Sequence changes in a minibinder against a DUF952 domain-containing protein

The target is a DUF952 domain-containing protein from Mycobacteriales: MTHPDSTLVHICTAEQWRQAQRAGERLPETYDADGFVHLSSTEQVHLPANRLFAGRTDLVLLYLDRERLGAEVRWEPGVPTDPESMRFPHLYGPLPVVAVTGVCAYRPGPDGRFGTPEDSVRGEFPGDDRGLDA

The starting binder is: MSLAERLREKYGLDVEIEPPNVVIVTAKDDQDIKENYEKIKAIAREVAKELGINFVNIYKRVGDEVEFEFAVIAKQ

Predicted starting complex, target first:
């Protein structure tokens, strides 16, 4: 099941984003083992955030232009034990910085749990400027 | 006068520049950042132009705590 209209994001730390800027691309350490970069839609990103990054305060979301990803995106279970109905976008190649259209901090609420970033994306979020040529 | 001093004067915000691509905004809280979002973006664009860089990373300082807020992606 795919969501072609979904807004795609990638979770990383602010430091990993800065490293990606220097390198021109993001290649997670898990890439050698997985063969792909983990992405999410904005509607589901809180799920891996709460599963893998509970309580972290140094995370950012990279908002992505699917047209600039440059590699195949497959919607697959996030881990082998996930049900077939729980699918996440996996990018089969490095994540190019030229595909990044916005970057915002992604923090848990007071209870330590991440919510959906829908409110932060609904309008204009800080890293998104219509006058910019990406 | 330094670039940071000129920007503080022009926009009325307490900003520092850490090369090569960081701007630190001293603010009271997240709401203060949101209320000044357009000014912060304008500052970042001026910094990007002056330093010849494509990305400006905005950090918030509250007391002694410094945290990443967002990046401004400048037109090339």
């Amino acid at each position: 099941m795919t969501h072609p209209d979904s807004t795609l994001v990638h979770i990383c730390t602010a430091e990993q984003w800065r490293q990606a800027q220097r390198a021109g691309e993001r290649l997670p350490e898990t890439y050698d083992a997985d063969g792909f970069v983990h992405l999410s839609s904005t509607e589901q990103v809180h799920l891996p955030a709460n599963r893998l990054f509970a309580g972290r305060t140094d995370l950012v979301l990279l908002y992505l232009d699917r047209e600039r990803l440059g590699a195949e995106v497959r919607w697959e279970p996030g881990v082998p034990t996930d049900p077939e109905s729980m699918r996440f976008p996996h990018l089969y190649g490095p994540l190019p910085v030229v595909a990044v259209t916005g970057v915002c901090a992604y923090r848990p609420g007071p209870d330590g749990r991440f919510g959906t970033p829908e409110d932060s994306v609904r309008g204009e979020f800080p890293g998104d400027d219509r006058g910019l040529d990406a | 006068m330094s670039l940071a001093e000129r920007l503080r004067e022009k926009y009325g915000l307490d900003v520092e520049i850490e090369p090569p691509n960081v701007v630190i905004v001293t603010a009271k809280d997240d709401q203060d950042i949101k209320e000044n979002y357009e000014k912060i973006k304008a500052i970042a664009r001026e910094v990007a132009k002056e330093l010849g860089i494509n990305f400006v990373n905005i950090y918030k300082r509250v007391g002694d705590e410094v945290e990443f807020e967002f990046a401004v992606i400048a037109k090339q």

All structures and shifts in binding described here are computed predictions, not measurements.

(1) Once E38->K is in the sequence, predicted affinity is about the same. Binder position 38, in helix 2, makes no lasting target contact with either charge. Nearby K41 gains packing against target P126 without evident benefit, and the starting design remains the incumbent.

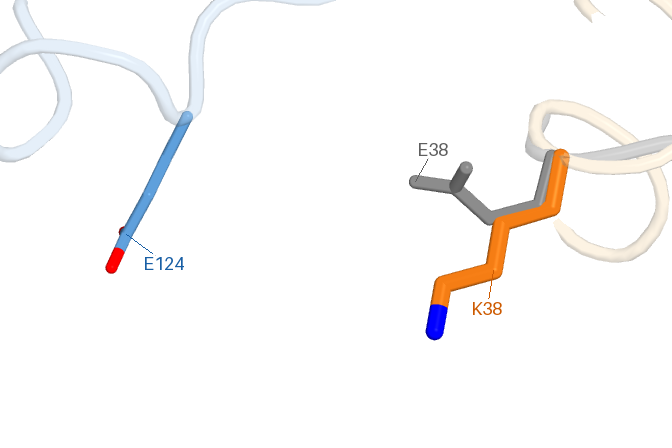
E38->K near target E124, with the old side chain gray, the new one orange and the target blue. Only one of the repeated predictions is pictured each time, with dashes for its possible hydrogen bonds; the description keeps to bonds found in a majority of the models.

(2) With F68->V, the binder is expected to bind far less tightly. F68, on strand 4, lies against target A14, W17, V60, V103, C104 and A105. The mutant cannot be placed reliably, probably because valine is too small to fill this largely hydrophobic pocket.

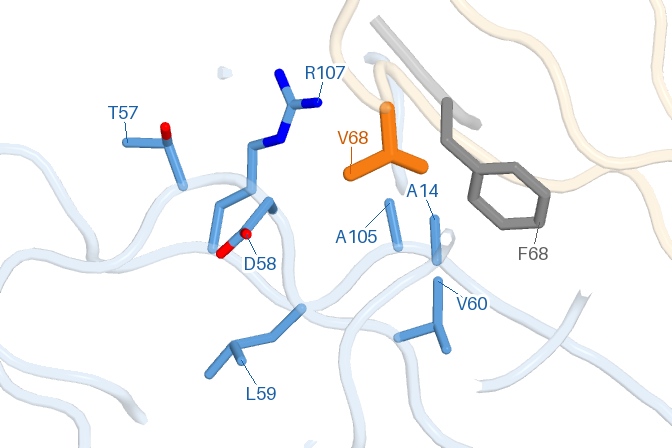
F68->V with target A14, V60, A105 and R107.

(3) When F68->W enters the binder, modelled affinity falls sharply. No dependable bound structure emerges. Tryptophan preserves aromatic character, so the result suggests that the pocket beside target W17 and V60 also restricts ring size and shape.

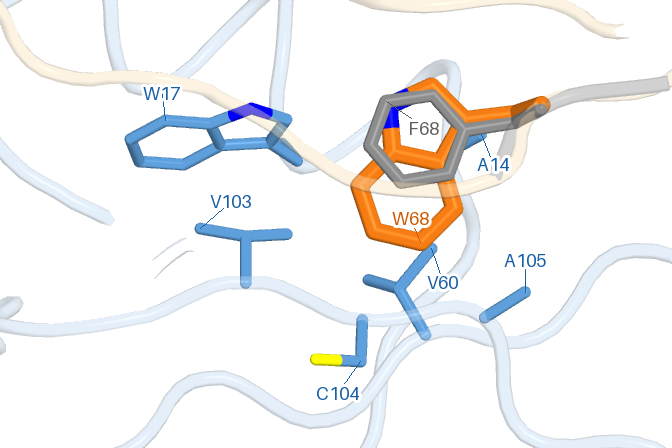
F68->W overlaid on the incumbent's pose, with target W17, V60 and V103.

(4) Once E69->I is in place, predicted affinity is lower. This strand 4 residue keeps its backbone hydrogen bond to target A105 but loses its salt bridge to target R107. Strand pairing survives, so the missing charge pair is the likely cost.

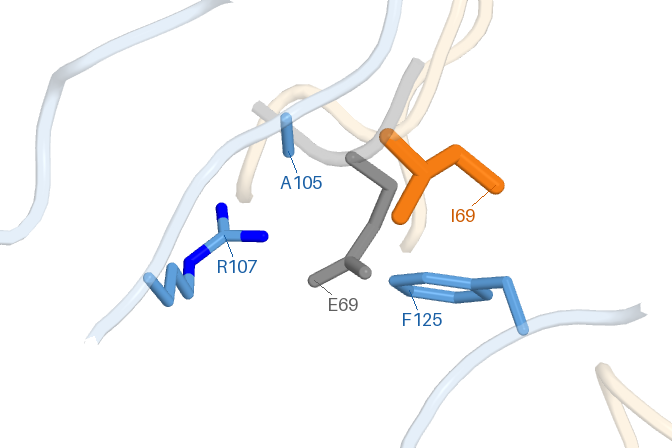
E69->I with target A105, R107 and F125.

(5) With F55->Y, the binder is expected to bind about as tightly. Either ring, on strand 3, rests against target W17, Q21 and V97. The binder shifts, and its Y37 and F70 lose their packing against target P126. The hydroxyl brings no apparent advantage, and the incumbent stays.

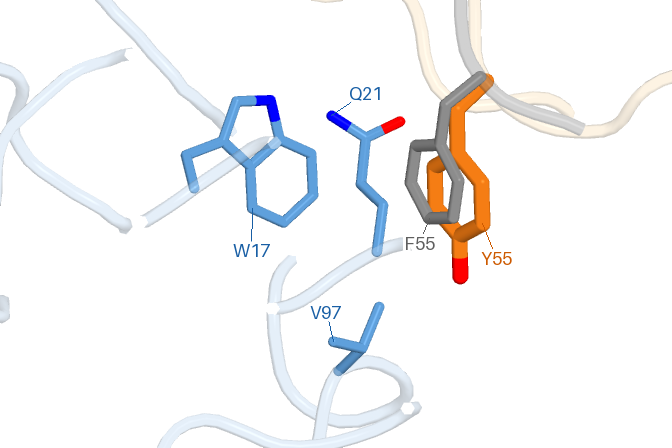
F55->Y with target W17, Q21 and V97.

(6) When N57->Q and F70->H enter together, computed affinity drops steeply. In the incumbent, N57 on strand 3 hydrogen-bonds to target W17 and Q21, while F70 on strand 4 covers target C104 and P126. The mutant's placement is uncertain. A longer amide could misalign the bonds, a more polar ring could weaken the packing, or both.

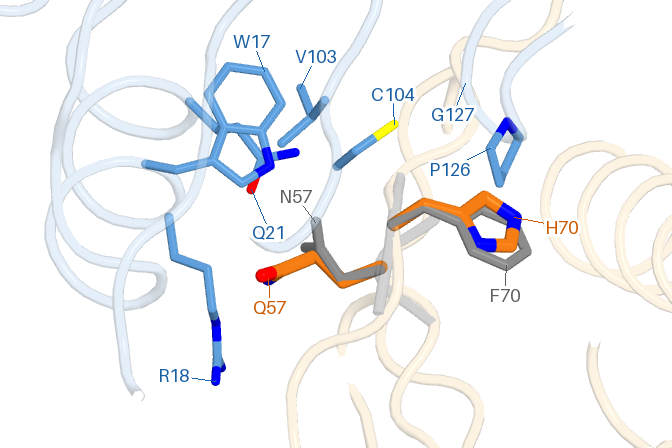
N57->Q and F70->H overlaid on the incumbent's pose, with target W17, Q21, C104 and P126.

(7) Once F68->H and I73->P are in the sequence, predicted affinity is far lower. Histidine brings polarity to the F68 pocket, and proline replaces a side chain lying on target V100 and T101 and may distort strand 4. No reliable complex results, and the two effects cannot be separated.

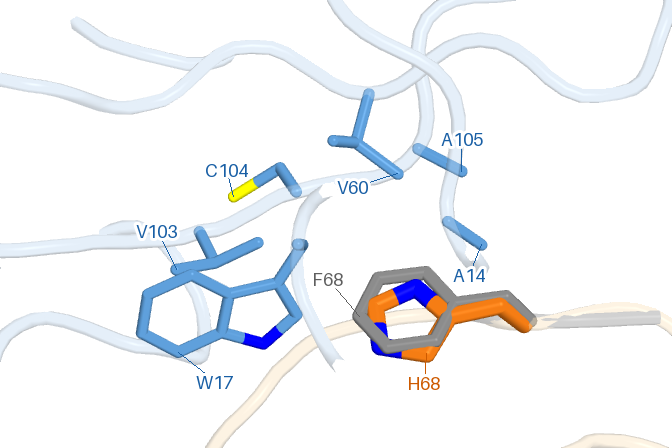
F68->H overlaid on the incumbent's pose, with target W17, V60 and V103.

(8) With E38->S, F68->A and I73->M, binding is expected to be much weaker. The mutant has no well-defined position on the target. Removing the pocket-filling ring is the likeliest cause, given mutant 2, although methionine may also suit target V100 and T101 poorly. Binder E38 has no stable contact to lose.

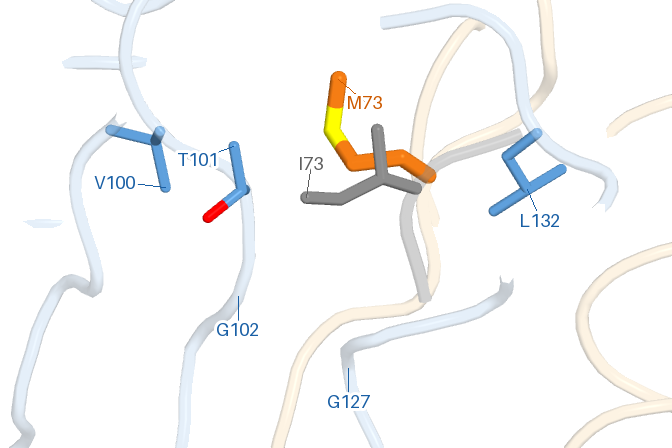
I73->M overlaid on the incumbent's pose, with target V100, T101 and G102.

(9) When N21->Y and F70->N are introduced, modelled affinity falls a long way. Binder N21, on strand 2, only grazes target Q21, whereas F70 lies against target C104 and P126. Lost hydrophobic cover or added bulk at 21 could be responsible, but there is no trustworthy structure to inspect.

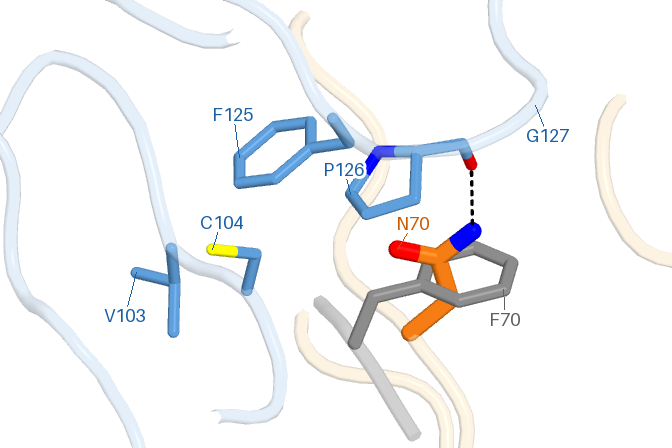
F70->N with target C104, F125 and P126.

(10) Once R45->K and F70->V are present, predicted affinity is lower. K45, in helix 2, gains contact with target L132, but V70 scarcely reaches target V103, C104 and P126, and binder Y37 no longer packs against P126. The thinner packing plausibly outweighs the new contact.

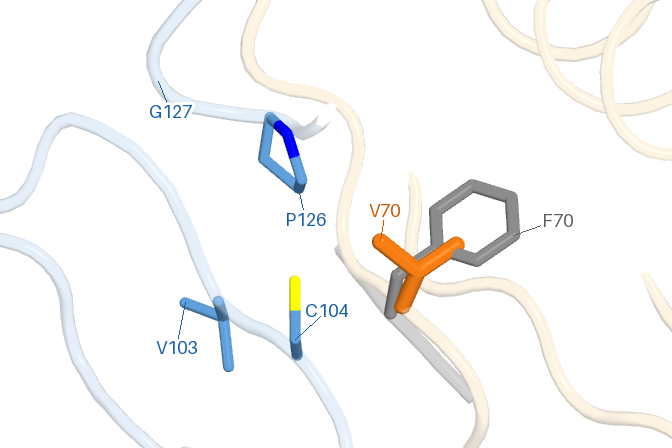
F70->V with target V103, C104 and P126.

(11) With Y59->R and A71->F, the binder is expected to bind far less tightly. Y59, on strand 3, hydrogen-bonds to target R18, and A71, on strand 4, sits against target W17 and V103. Arginine may repel R18, and phenylalanine may crowd the paired strands. The mutant finds no convincing pose, and the starting design is still the incumbent.

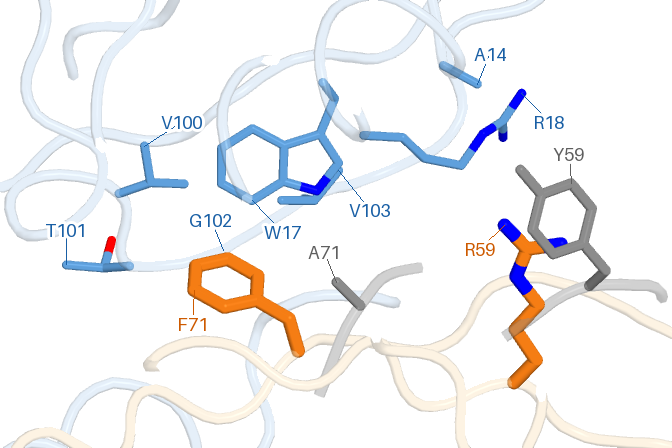
Y59->R and A71->F with target W17, R18 and V103.

(12) When N54->Y, Y59->W and A71->V enter the binder, predicted affinity rises. Loop position 54 has no stable target contact before or after. W59 trades the hydrogen bond to target R18 for packing against target A14. V71 keeps alanine's contacts with target W17 and V103, including the backbone bond to V103, and its branched side chain generally suits a strand. As the binder shifts, F55 moves from target Q21 to V100, and F70 from target P126 to F125. Better hydrophobic fit may explain the gain, though no single change can be credited. All three pass into the new incumbent.

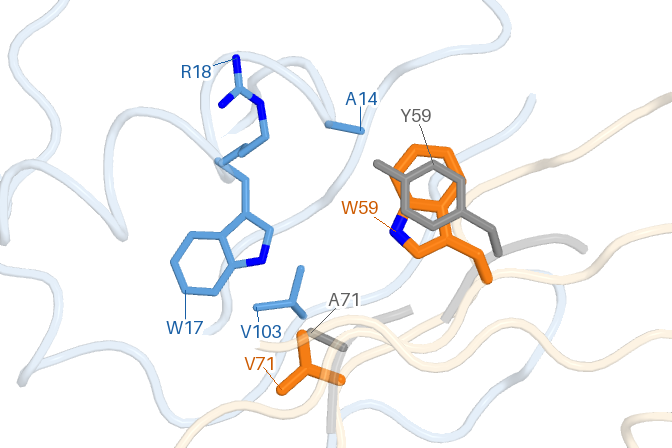
Y59->W and A71->V with target A14, W17, R18 and V103.

(13) Once F68->W, E69->I and K75->F are added, predicted affinity is far lower. The bound arrangement is unresolved. The first two changes are each unfavorable alone in the starting design, and probably again crowd the pocket and remove the salt bridge to target R107. The incumbent's loop residue K75 only brushes target D128 and D129.

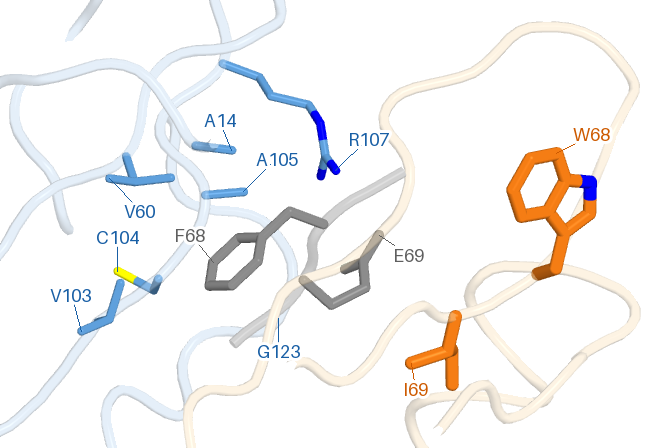
F68->W and E69->I overlaid on the incumbent's pose, with target V60, A105 and R107.

(14) With I40->L and A48->D, binding is expected to be much weaker. Neither helix 2 position steadily touches the target in the incumbent, and the mutant cannot be placed with confidence. The contacts do not explain this loss.

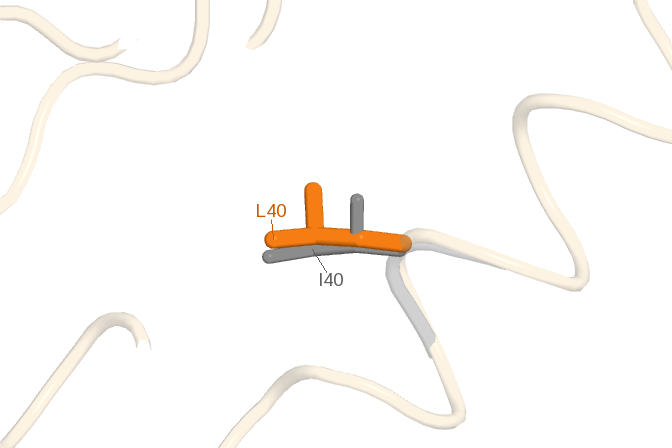
I40->L overlaid on the incumbent's pose, with no target residue close enough to draw.

(15) When E65->D is introduced, computed affinity rises. Neither acid at this strand 4 position holds a target contact, and binder F70 loses its packing against target F125, so the interface offers no clear reason for the gain. The mutant becomes the incumbent.

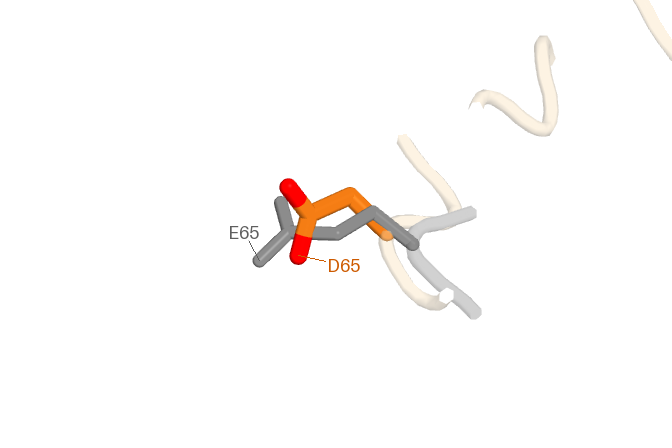
E65->D, with no target residue close enough to draw.

(16) Once I24->N and A48->D are in the sequence, predicted affinity is higher. Neither position, in strand 2 and helix 2 respectively, engages the target, but the binder shifts. Its E18 gains salt bridges to target R18 and R22, its N21 now hydrogen-bonds to the backbone of target Q21, and its K60 no longer sits near the like charge of target R107. The benefit therefore seems indirect and partly electrostatic. A48->D also occurs in mutant 14, so its partner change or the background evidently matters. Both changes are carried forward.

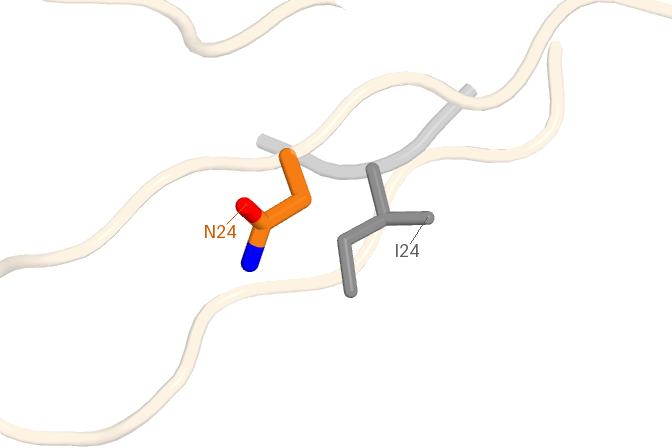
I24->N, with the previous binder laid onto the new pose and no target residue close enough to draw.

(17) With E69->Y, V72->S and K75->Y, the binder is expected to bind far less tightly. Tyrosine at 69 cannot form the salt bridge to target R107. Binder V72 only skims target G123, though serine could weaken strand 4, and K75 has no lasting contact. Without a reliable pose these explanations remain tentative, and the incumbent stands.

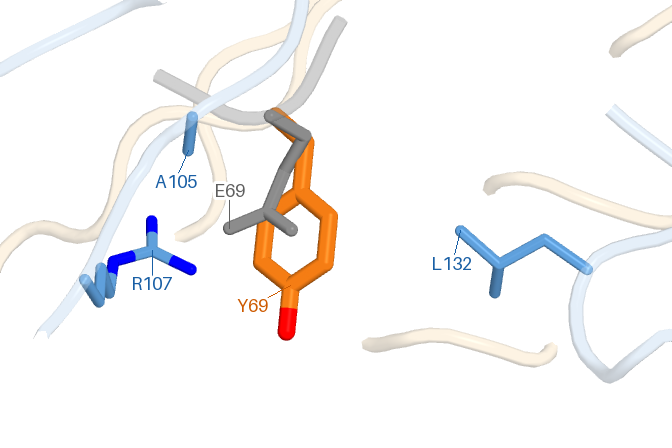
E69->Y overlaid on the incumbent's pose, with target A105, R107 and L132.

The best design is mutant 16, which carries I24->N, A48->D, N54->Y, Y59->W, E65->D and A71->V. It has a confidently modelled interface and is predicted to bind far better than the start.

Its sequence is: MSLAERLREKYGLDVEIEPPNVVNVTAKDDQDIKENYEKIKAIAREVDKELGIYFVNIWKRVGDDVEFEFVVIAKQ

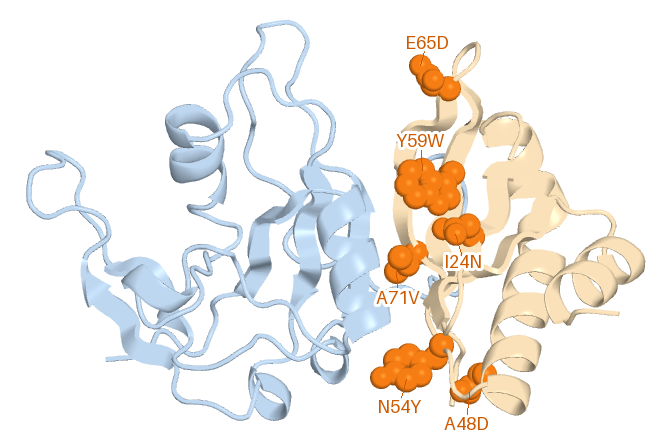
The final complex, with the target pale blue, the binder pale orange and side chains that differ from the start as orange spheres.

The predictions favor a binder whose strand 4 pairs with the target backbone, position 69 with A105 and position 71 with V103. Binder position 68 calls for phenylalanine in the pocket around target W17 and V60, and every replacement tried there accompanies a large predicted loss. Glutamate is preferred at 69, where it joins binder E67 in pairing with target R107. The best design also has phenylalanine at 70 against target C104, a compact valine at 71 against target W17, G102 and V103, and isoleucine at 73 against target T101, although these positions are varied only in combinations.

Facing the target helix, the favored binder has an aromatic ring at 55 against target W17, asparagine at 57 bonding to target W17 and Q21, and tryptophan at 59, which finally rests on target R18. Binder V22 packs along the same helix, and binder E18 complements target R18 and R22. The models argue against resizing the ring at 68 or removing the charge at 69 and, less directly, against small or polar residues at 70, proline at 73, and arginine at 59 combined with bulk at 71. Changes away from the interface can also move predicted affinity in either direction.